# An antibody Fv against the helix-and-loop surface of an acyl carrier protein

The binder covers a largely polar surface of an acyl carrier protein from Nocardiaceae: one face of a helix, the loop that follows it, and a stretch near the C-terminus. All structures and binding outcomes described here are computed, not measured.

Target sequence: MTIDDELRAIVAKTTGLQASDLADEDHVHDHLGLSSLDLIAVYGYFEDKYEISISDSEADEVLTLLQLQQLIQSKAAAGSQC

Starting Fv: VH: QVQLVESGPGLVQPSQSLSITCTVSGFSLTESSIHWVRQSPGKGLEWLGVIAPNGNLQYNAAFISRLSITKDNSKSQVFFKMNSLQPNDTAVYYCDRKRGGEGYFDYWGQGTLVTVSA VL: DVLMTQSPLSLPVSLGDQASISCRSSQTQSERQAIRNLEWYLQKPGQSPKLLIYKASNRYYGVPDRFSGSGSGTDFTLKISRVEAEDLGVYYCFQKFENTRTFGGGTKLEIK

Numbering runs sequentially along each chain and follows no antibody scheme. Binder residues carry the prefix VH or VL, and unprefixed residues belong to the target.

In the starting model, Glu51 of the target loop accepts hydrogen bonds from VH Ser33 and VH His35, rests against VH Val50, and forms salt bridges with VH Lys98 and VL Arg101. CDR-L1 meets the helix acids Glu47 and Asp48, while CDR-H2 runs from Lys49 toward the C-terminus. Each variant is made from and compared with the parent, the best design so far, and its substitutions are carried forward only where stated.

## The helix end and the C-terminal stretch

Variant 1, VH P53Y/L57K, replaces a proline that lies against Lys49 and a leucine that only grazes Gly79 to Gln81. The result is a large predicted loss. The complex cannot be modelled reliably, so contacts offer no explanation, although removing a proline may loosen CDR-H2.

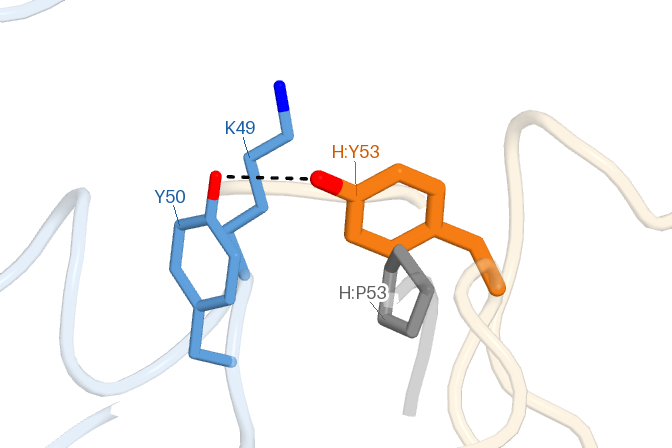
VH P53Y is shown near Lys49 and Tyr50, with the old side chain gray, the new one orange and target residues blue. Here and below, any dashes link polar atoms that lie close in one sampled model; the description keeps to bonds found in a majority of the models.

Variant 2 is VH G100D/VL R32Y. The glycine has no lasting contact, whereas the arginine pairs with Glu47 and Asp56, hydrogen-bonds to the Ile54 backbone and touches Ile40. The combination is predicted to weaken binding. VH Asp100 gains a salt bridge to Lys49, but VL Tyr32 keeps only the Ile40 contact, and neighboring VL Gln33 loses its hydrogen bonds. Removing a cation from this acidic patch is a plausible cause, though it is not tested alone.

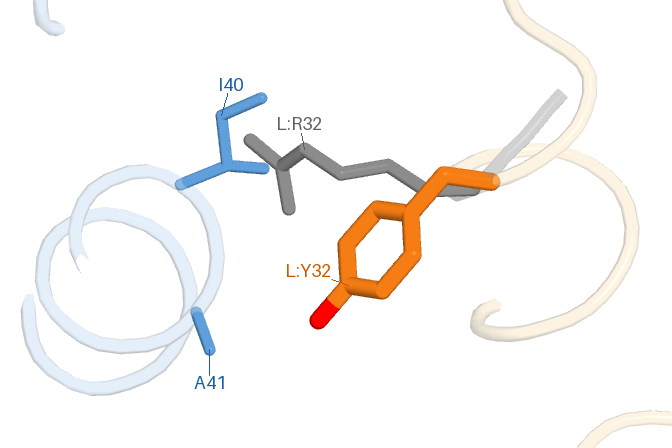
VL R32Y appears beside Ile40 and Ala41, with the old binder superimposed on the new pose.

In variant 3, VH N56E alters a CDR-H2 asparagine that hydrogen-bonds to the Ala76 backbone. The substitution is predicted to be tolerated, with no net change. Glutamate bonds to the Gly79 backbone instead, and the bond from the VH Tyr59 backbone to Gln81 disappears. One peripheral arrangement seems to serve about as well as the other.

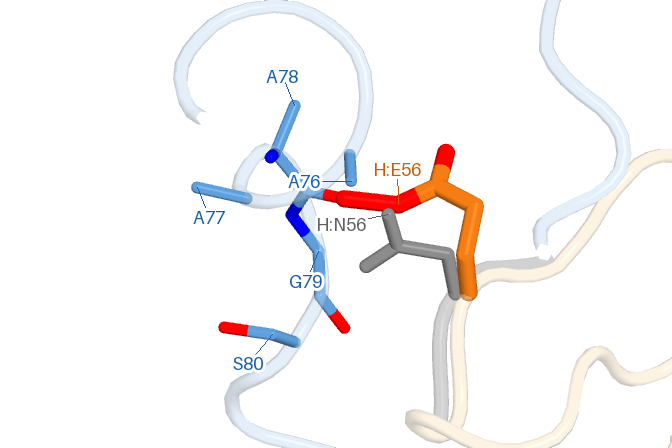
VH N56E is drawn alongside the target segment from Ala76 to Ser80.

Variant 4, VH G100W, puts a large ring at the CDR-H3 glycine that lacks a steady partner. It is disfavored by the calculation. Tryptophan reaches Tyr45 and Lys49, while the VH Tyr59 bond is again lost. These contacts do not readily explain the result; the indole may be too bulky for the loop.

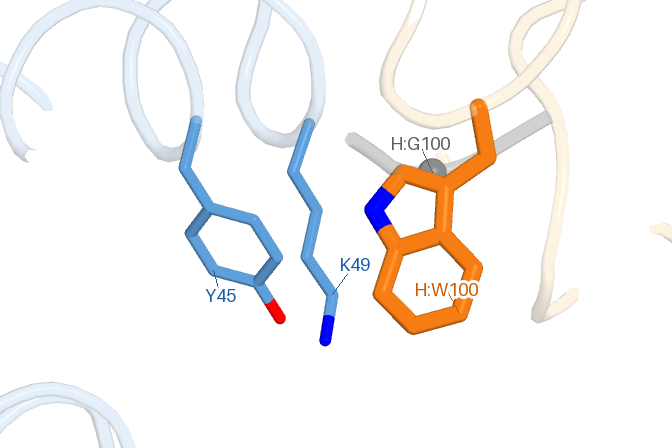
VH G100W is shown with Tyr45 and Lys49.

Variant 5, VH S33Y/N54D, changes the serine bonded to Glu51 and an asparagine that touches Tyr50 and bonds to the Ala76 backbone. The pair is predicted to be severely damaging, and no dependable pose emerges. Tyrosine may crowd Glu51, and aspartate lacks the hydrogen-bond donor of an amide, but their effects cannot be separated.

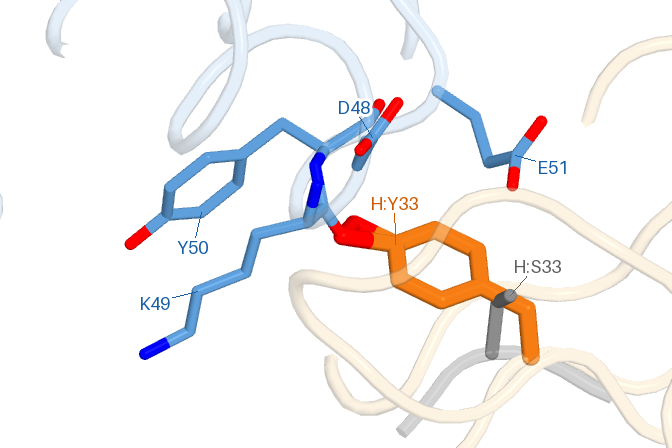
VH S33Y is shown with the target segment from Asp48 to Glu51.

In variant 6, VH N56R lengthens the side chain that bonds to the Ala76 backbone and makes it cationic. This brings a predicted gain, and the variant becomes the parent. Arginine lies along Ile52 and Ala76 and hydrogen-bonds to the backbones of Glu51 and Lys75. Its reach and its donors probably let it link the target's loop to the C-terminal helix, as neither asparagine nor glutamate does.

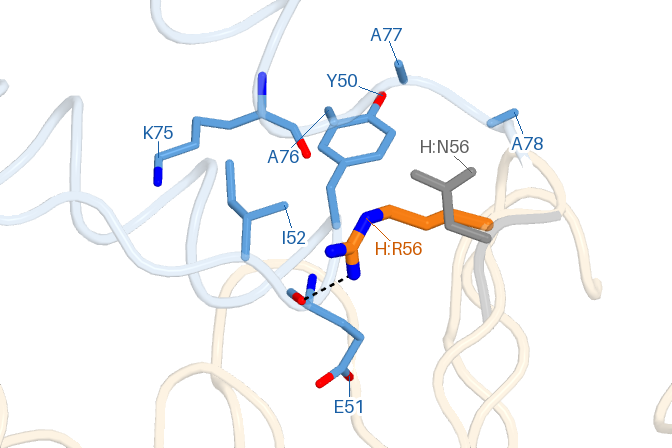
VH N56R is drawn with target residues including Glu51, Ile52, Lys75 and Ala76.

Variant 7, VH R56W/E102Q, exchanges that bridging arginine and a glutamate in marginal contact with Asp48. Binding is predicted to weaken sharply. Tryptophan settles against Ile3, Ala76 and Ala77 without the arginine's backbone bonds, and VH Asn54 loses its bond to Ala76. Nonpolar contact seems a poor substitute here, although VH E102Q may contribute.

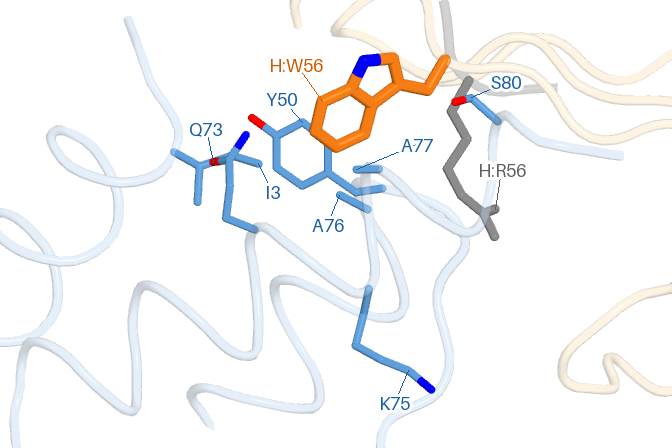
VH R56W is shown among target residues including Ile3, Ala76 and Ala77.

Variant 8, VH Y59F, removes the hydroxyl from a tyrosine whose backbone bonds to Gln81. Predicted binding is essentially unchanged. Phenylalanine merely brushes Cys82 and the bond is gone, which suggests that the target's extreme tail contributes little.

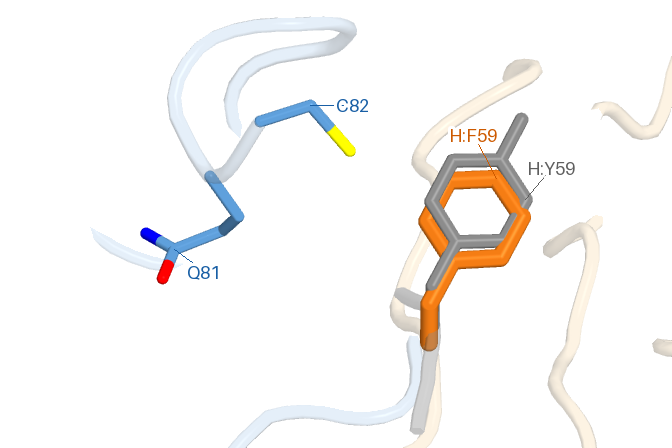
VH Y59F appears with Gln81 and Cys82.

## The acidic rim and the helix face

Variant 9 is VH R99G/VL S30D. The arginine makes no persistent target contact, and the serine only skims Asp56. The pair is favored by the calculation and is carried forward. VL Asp30 contacts Asp56 and hydrogen-bonds to its backbone, despite the proximity of like charges, and VL Glu98 gains a salt bridge to Lys75. The new bonds may outweigh the repulsion, or glycine may relax CDR-H3; neither substitution can take sole credit.

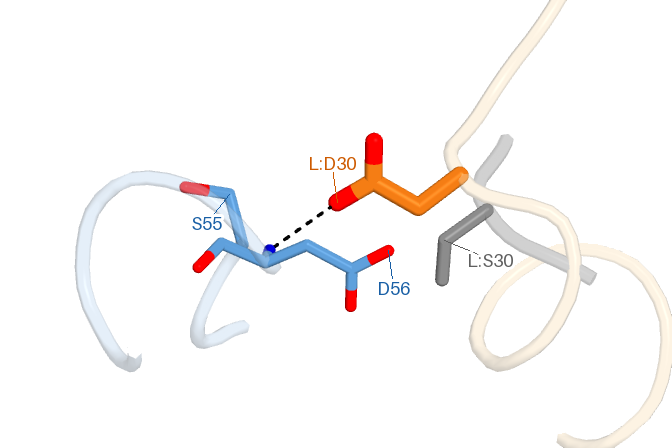
VL S30D is shown beside Ser55 and Asp56.

Variant 10, VH N54R/R56F, replaces the asparagine that meets Tyr50 and Ala76 and the arginine bonded to the Glu51 and Lys75 backbones. A large predicted loss follows. The modelled pose is too uncertain to interpret, though disruption of the bonds from CDR-H2 to the target backbone is a reasonable guess.

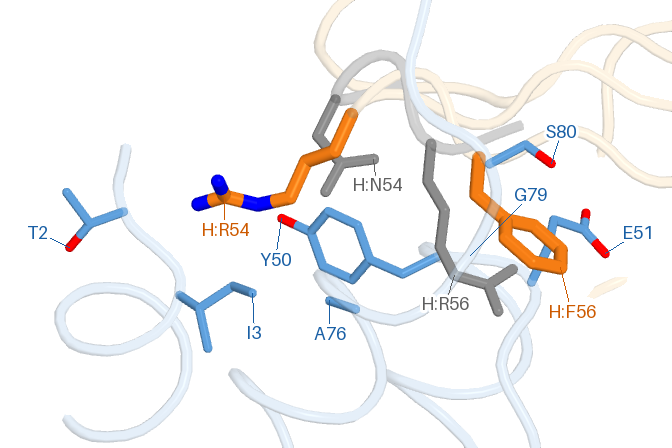
VH N54R/R56F is drawn with target residues including Tyr50, Glu51 and Ala76.

In variant 11, VH E31D/G101R, both original residues sit at the fringe, the glutamate near Lys49 and the glycine near Tyr45 and Asp48. The change is predicted to be damaging. VH Asp31 has no stable contact, and VH Arg101 lies against Tyr45 without pairing with Asp48. The arginine may therefore add bulk and charge with little compensation.

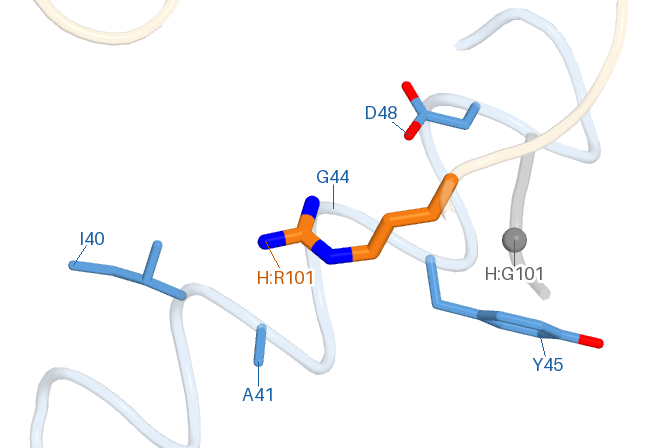
VH G101R is shown with helix residues including Gly44, Tyr45 and Asp48.

Variant 12, VH V50Y/G101Y, enlarges the valine that touches Glu51 and the same fringe glycine. The calculation strongly disfavors it. The tyrosines contact Glu51 and Tyr45 respectively, but VH Ala52 leaves Tyr50 and VH Arg56 loses both Ile52 and Lys75. A ring beside Glu51 may push CDR-H2 out of place, although bulk at VH position 101 could also be costly.

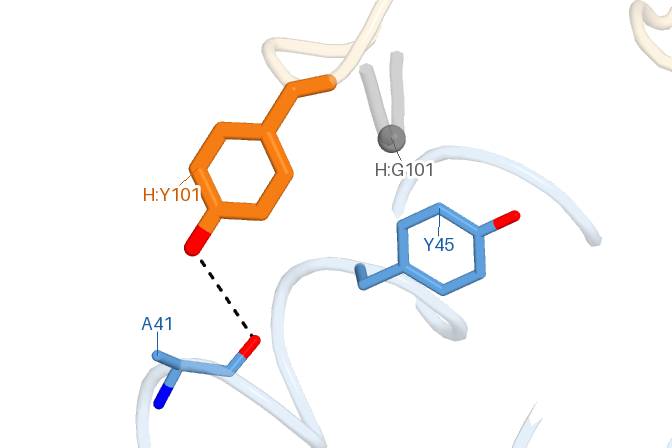
VH G101Y appears beside Ala41 and Tyr45.

Variant 13, VH S32Y/G100I, changes a serine with no regular target contact and a glycine that now lightly meets Asp48. It is predicted to strengthen binding and becomes the parent. Isoleucine fits against Tyr45, Asp48 and Lys49, the VH Gly101 backbone bonds to Asp48, VH Pro53 reaches Tyr50, and VL Lys96 gains a salt bridge to Glu51. A compact aliphatic group may suit the ring and side-chain methylenes of this patch better than tryptophan does. However, tryptophan was tested in a different parent, and VH Tyr32, though it has no steady contact, could help indirectly.

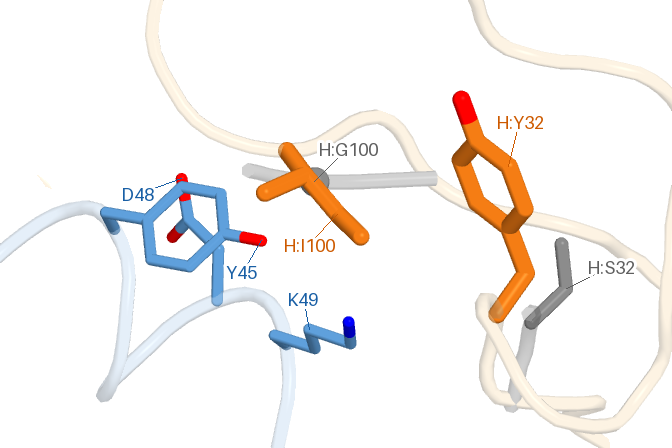
VH S32Y/G100I is shown with Tyr45, Asp48 and Lys49.

## The target loop from Glu51 to Asp56

Variant 14, VH P53Q/R56L, replaces the proline resting on Lys49 and Tyr50 and the arginine that bonds to the Glu51 backbone and touches Ile52 and Ala76. The outcome is a predicted loss. Glutamine retains the proline's contacts, but leucine meets only Gly79, and VH Ala52 and VH Asn54 part from Tyr50. Although VH Gln58 picks up a bond to the Glu51 backbone, the missing arginine bridge is a likely contributor.

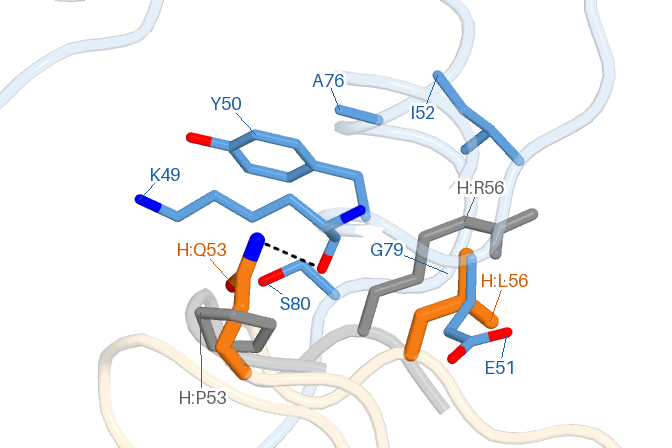
VH P53Q/R56L is drawn with target residues including Lys49, Tyr50, Ile52 and Gly79.

Variant 15, VH G55D/VL D30S, alters a CDR-H2 glycine without steady contacts and reverts the aspartate bonded to the Asp56 backbone. Together these are predicted to weaken binding greatly. Neither new residue holds the target, and VL Lys96 loses its close packing with Glu51. The result is consistent with a useful role for VL Asp30, but the CDR-H2 turn may equally need glycine's conformational freedom.

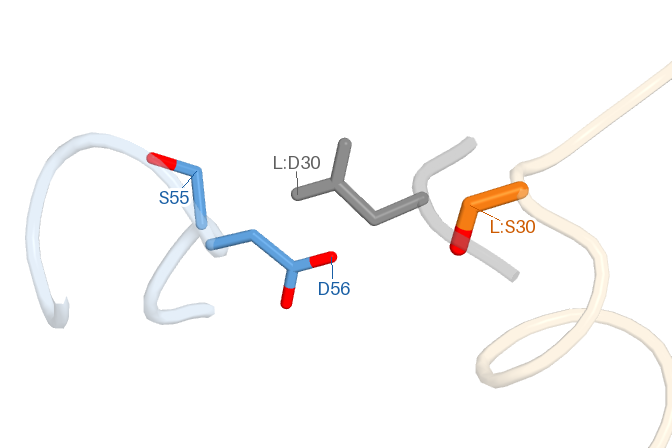
VL D30S appears with Ser55 and Asp56.

Variant 16 is VH V50R/VL K96R. Both original residues touch Glu51, and the lysine also forms a salt bridge with it and bonds to the Glu47 and Ile52 backbones. The pair is predicted to be highly damaging. VH Arg50 scarcely contacts the target, VL Arg96 bonds to Ser53 and the loop backbone without a salt bridge, and VH Ser33 loses Glu51. The site probably lacks room for the larger cations, however complementary their charge.

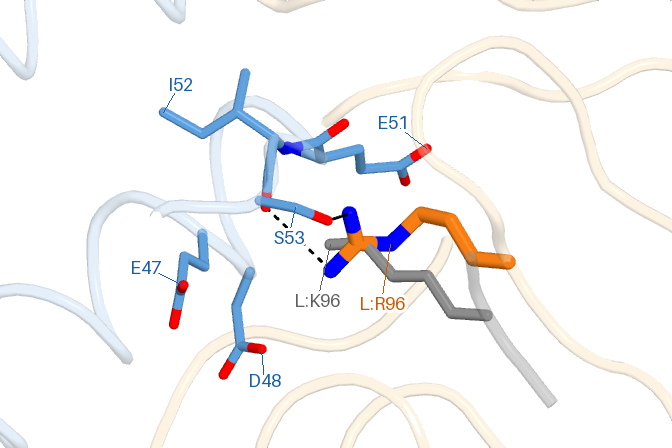
VL K96R is shown with Glu47, Asp48, Glu51, Ile52 and Ser53.

## The interface as a whole

The best design is variant 13, which carries VH S32Y/N56R/R99G/G100I and VL S30D. It shows a large predicted gain over the starting Fv, and its interface is modelled with confidence.

Final Fv: VH: QVQLVESGPGLVQPSQSLSITCTVSGFSLTEYSIHWVRQSPGKGLEWLGVIAPNGRLQYNAAFISRLSITKDNSKSQVFFKMNSLQPNDTAVYYCDRKGIGEGYFDYWGQGTLVTVSA VL: DVLMTQSPLSLPVSLGDQASISCRSSQTQDERQAIRNLEWYLQKPGQSPKLLIYKASNRYYGVPDRFSGSGSGTDFTLKISRVEAEDLGVYYCFQKFENTRTFGGGTKLEIK

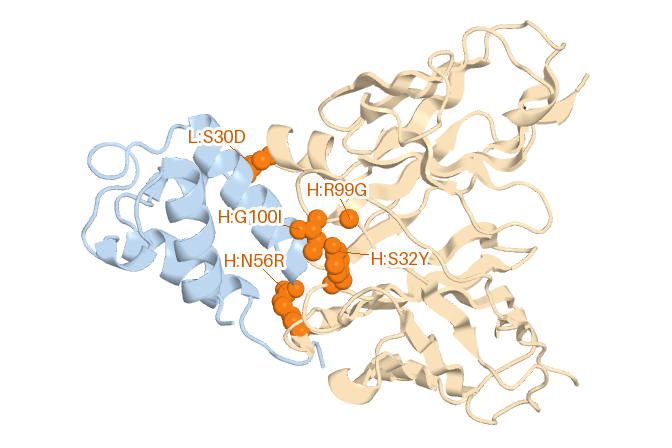
The final complex shows the target in pale blue, the binder in pale orange, and side chains that differ from the start as orange spheres.

The predictions favor a binder that surrounds Glu51 with compact residues and hydrogen-bond donors (VH Ser33, VH His35 and VH Val50) backed by the cations VL Lys96 and VL Arg101. The favored designs also keep VL Arg32 and VL Arg36 against Glu47 and Asp48, and VH Pro53 and VH Asn54 at the helix end. Arginine at VH position 56, reaching the target backbone, is the only substitution predicted to be advantageous in isolation. A medium-sized aliphatic residue at VH position 100 and a hydrogen-bond acceptor at VL position 30 are supported only in combination with other substitutions.

The calculation disfavors variants that add bulk around Glu51 or at VH position 101, put tryptophan at VH position 100, replace VH Gly55, or trade VH Arg56 or VL Arg32 for hydrophobic or aromatic residues, although most of this evidence comes from paired substitutions. The bond to Gln81 appears dispensable. Overall, this target is predicted to reward well-placed charges and backbone hydrogen bonds more than sheer size.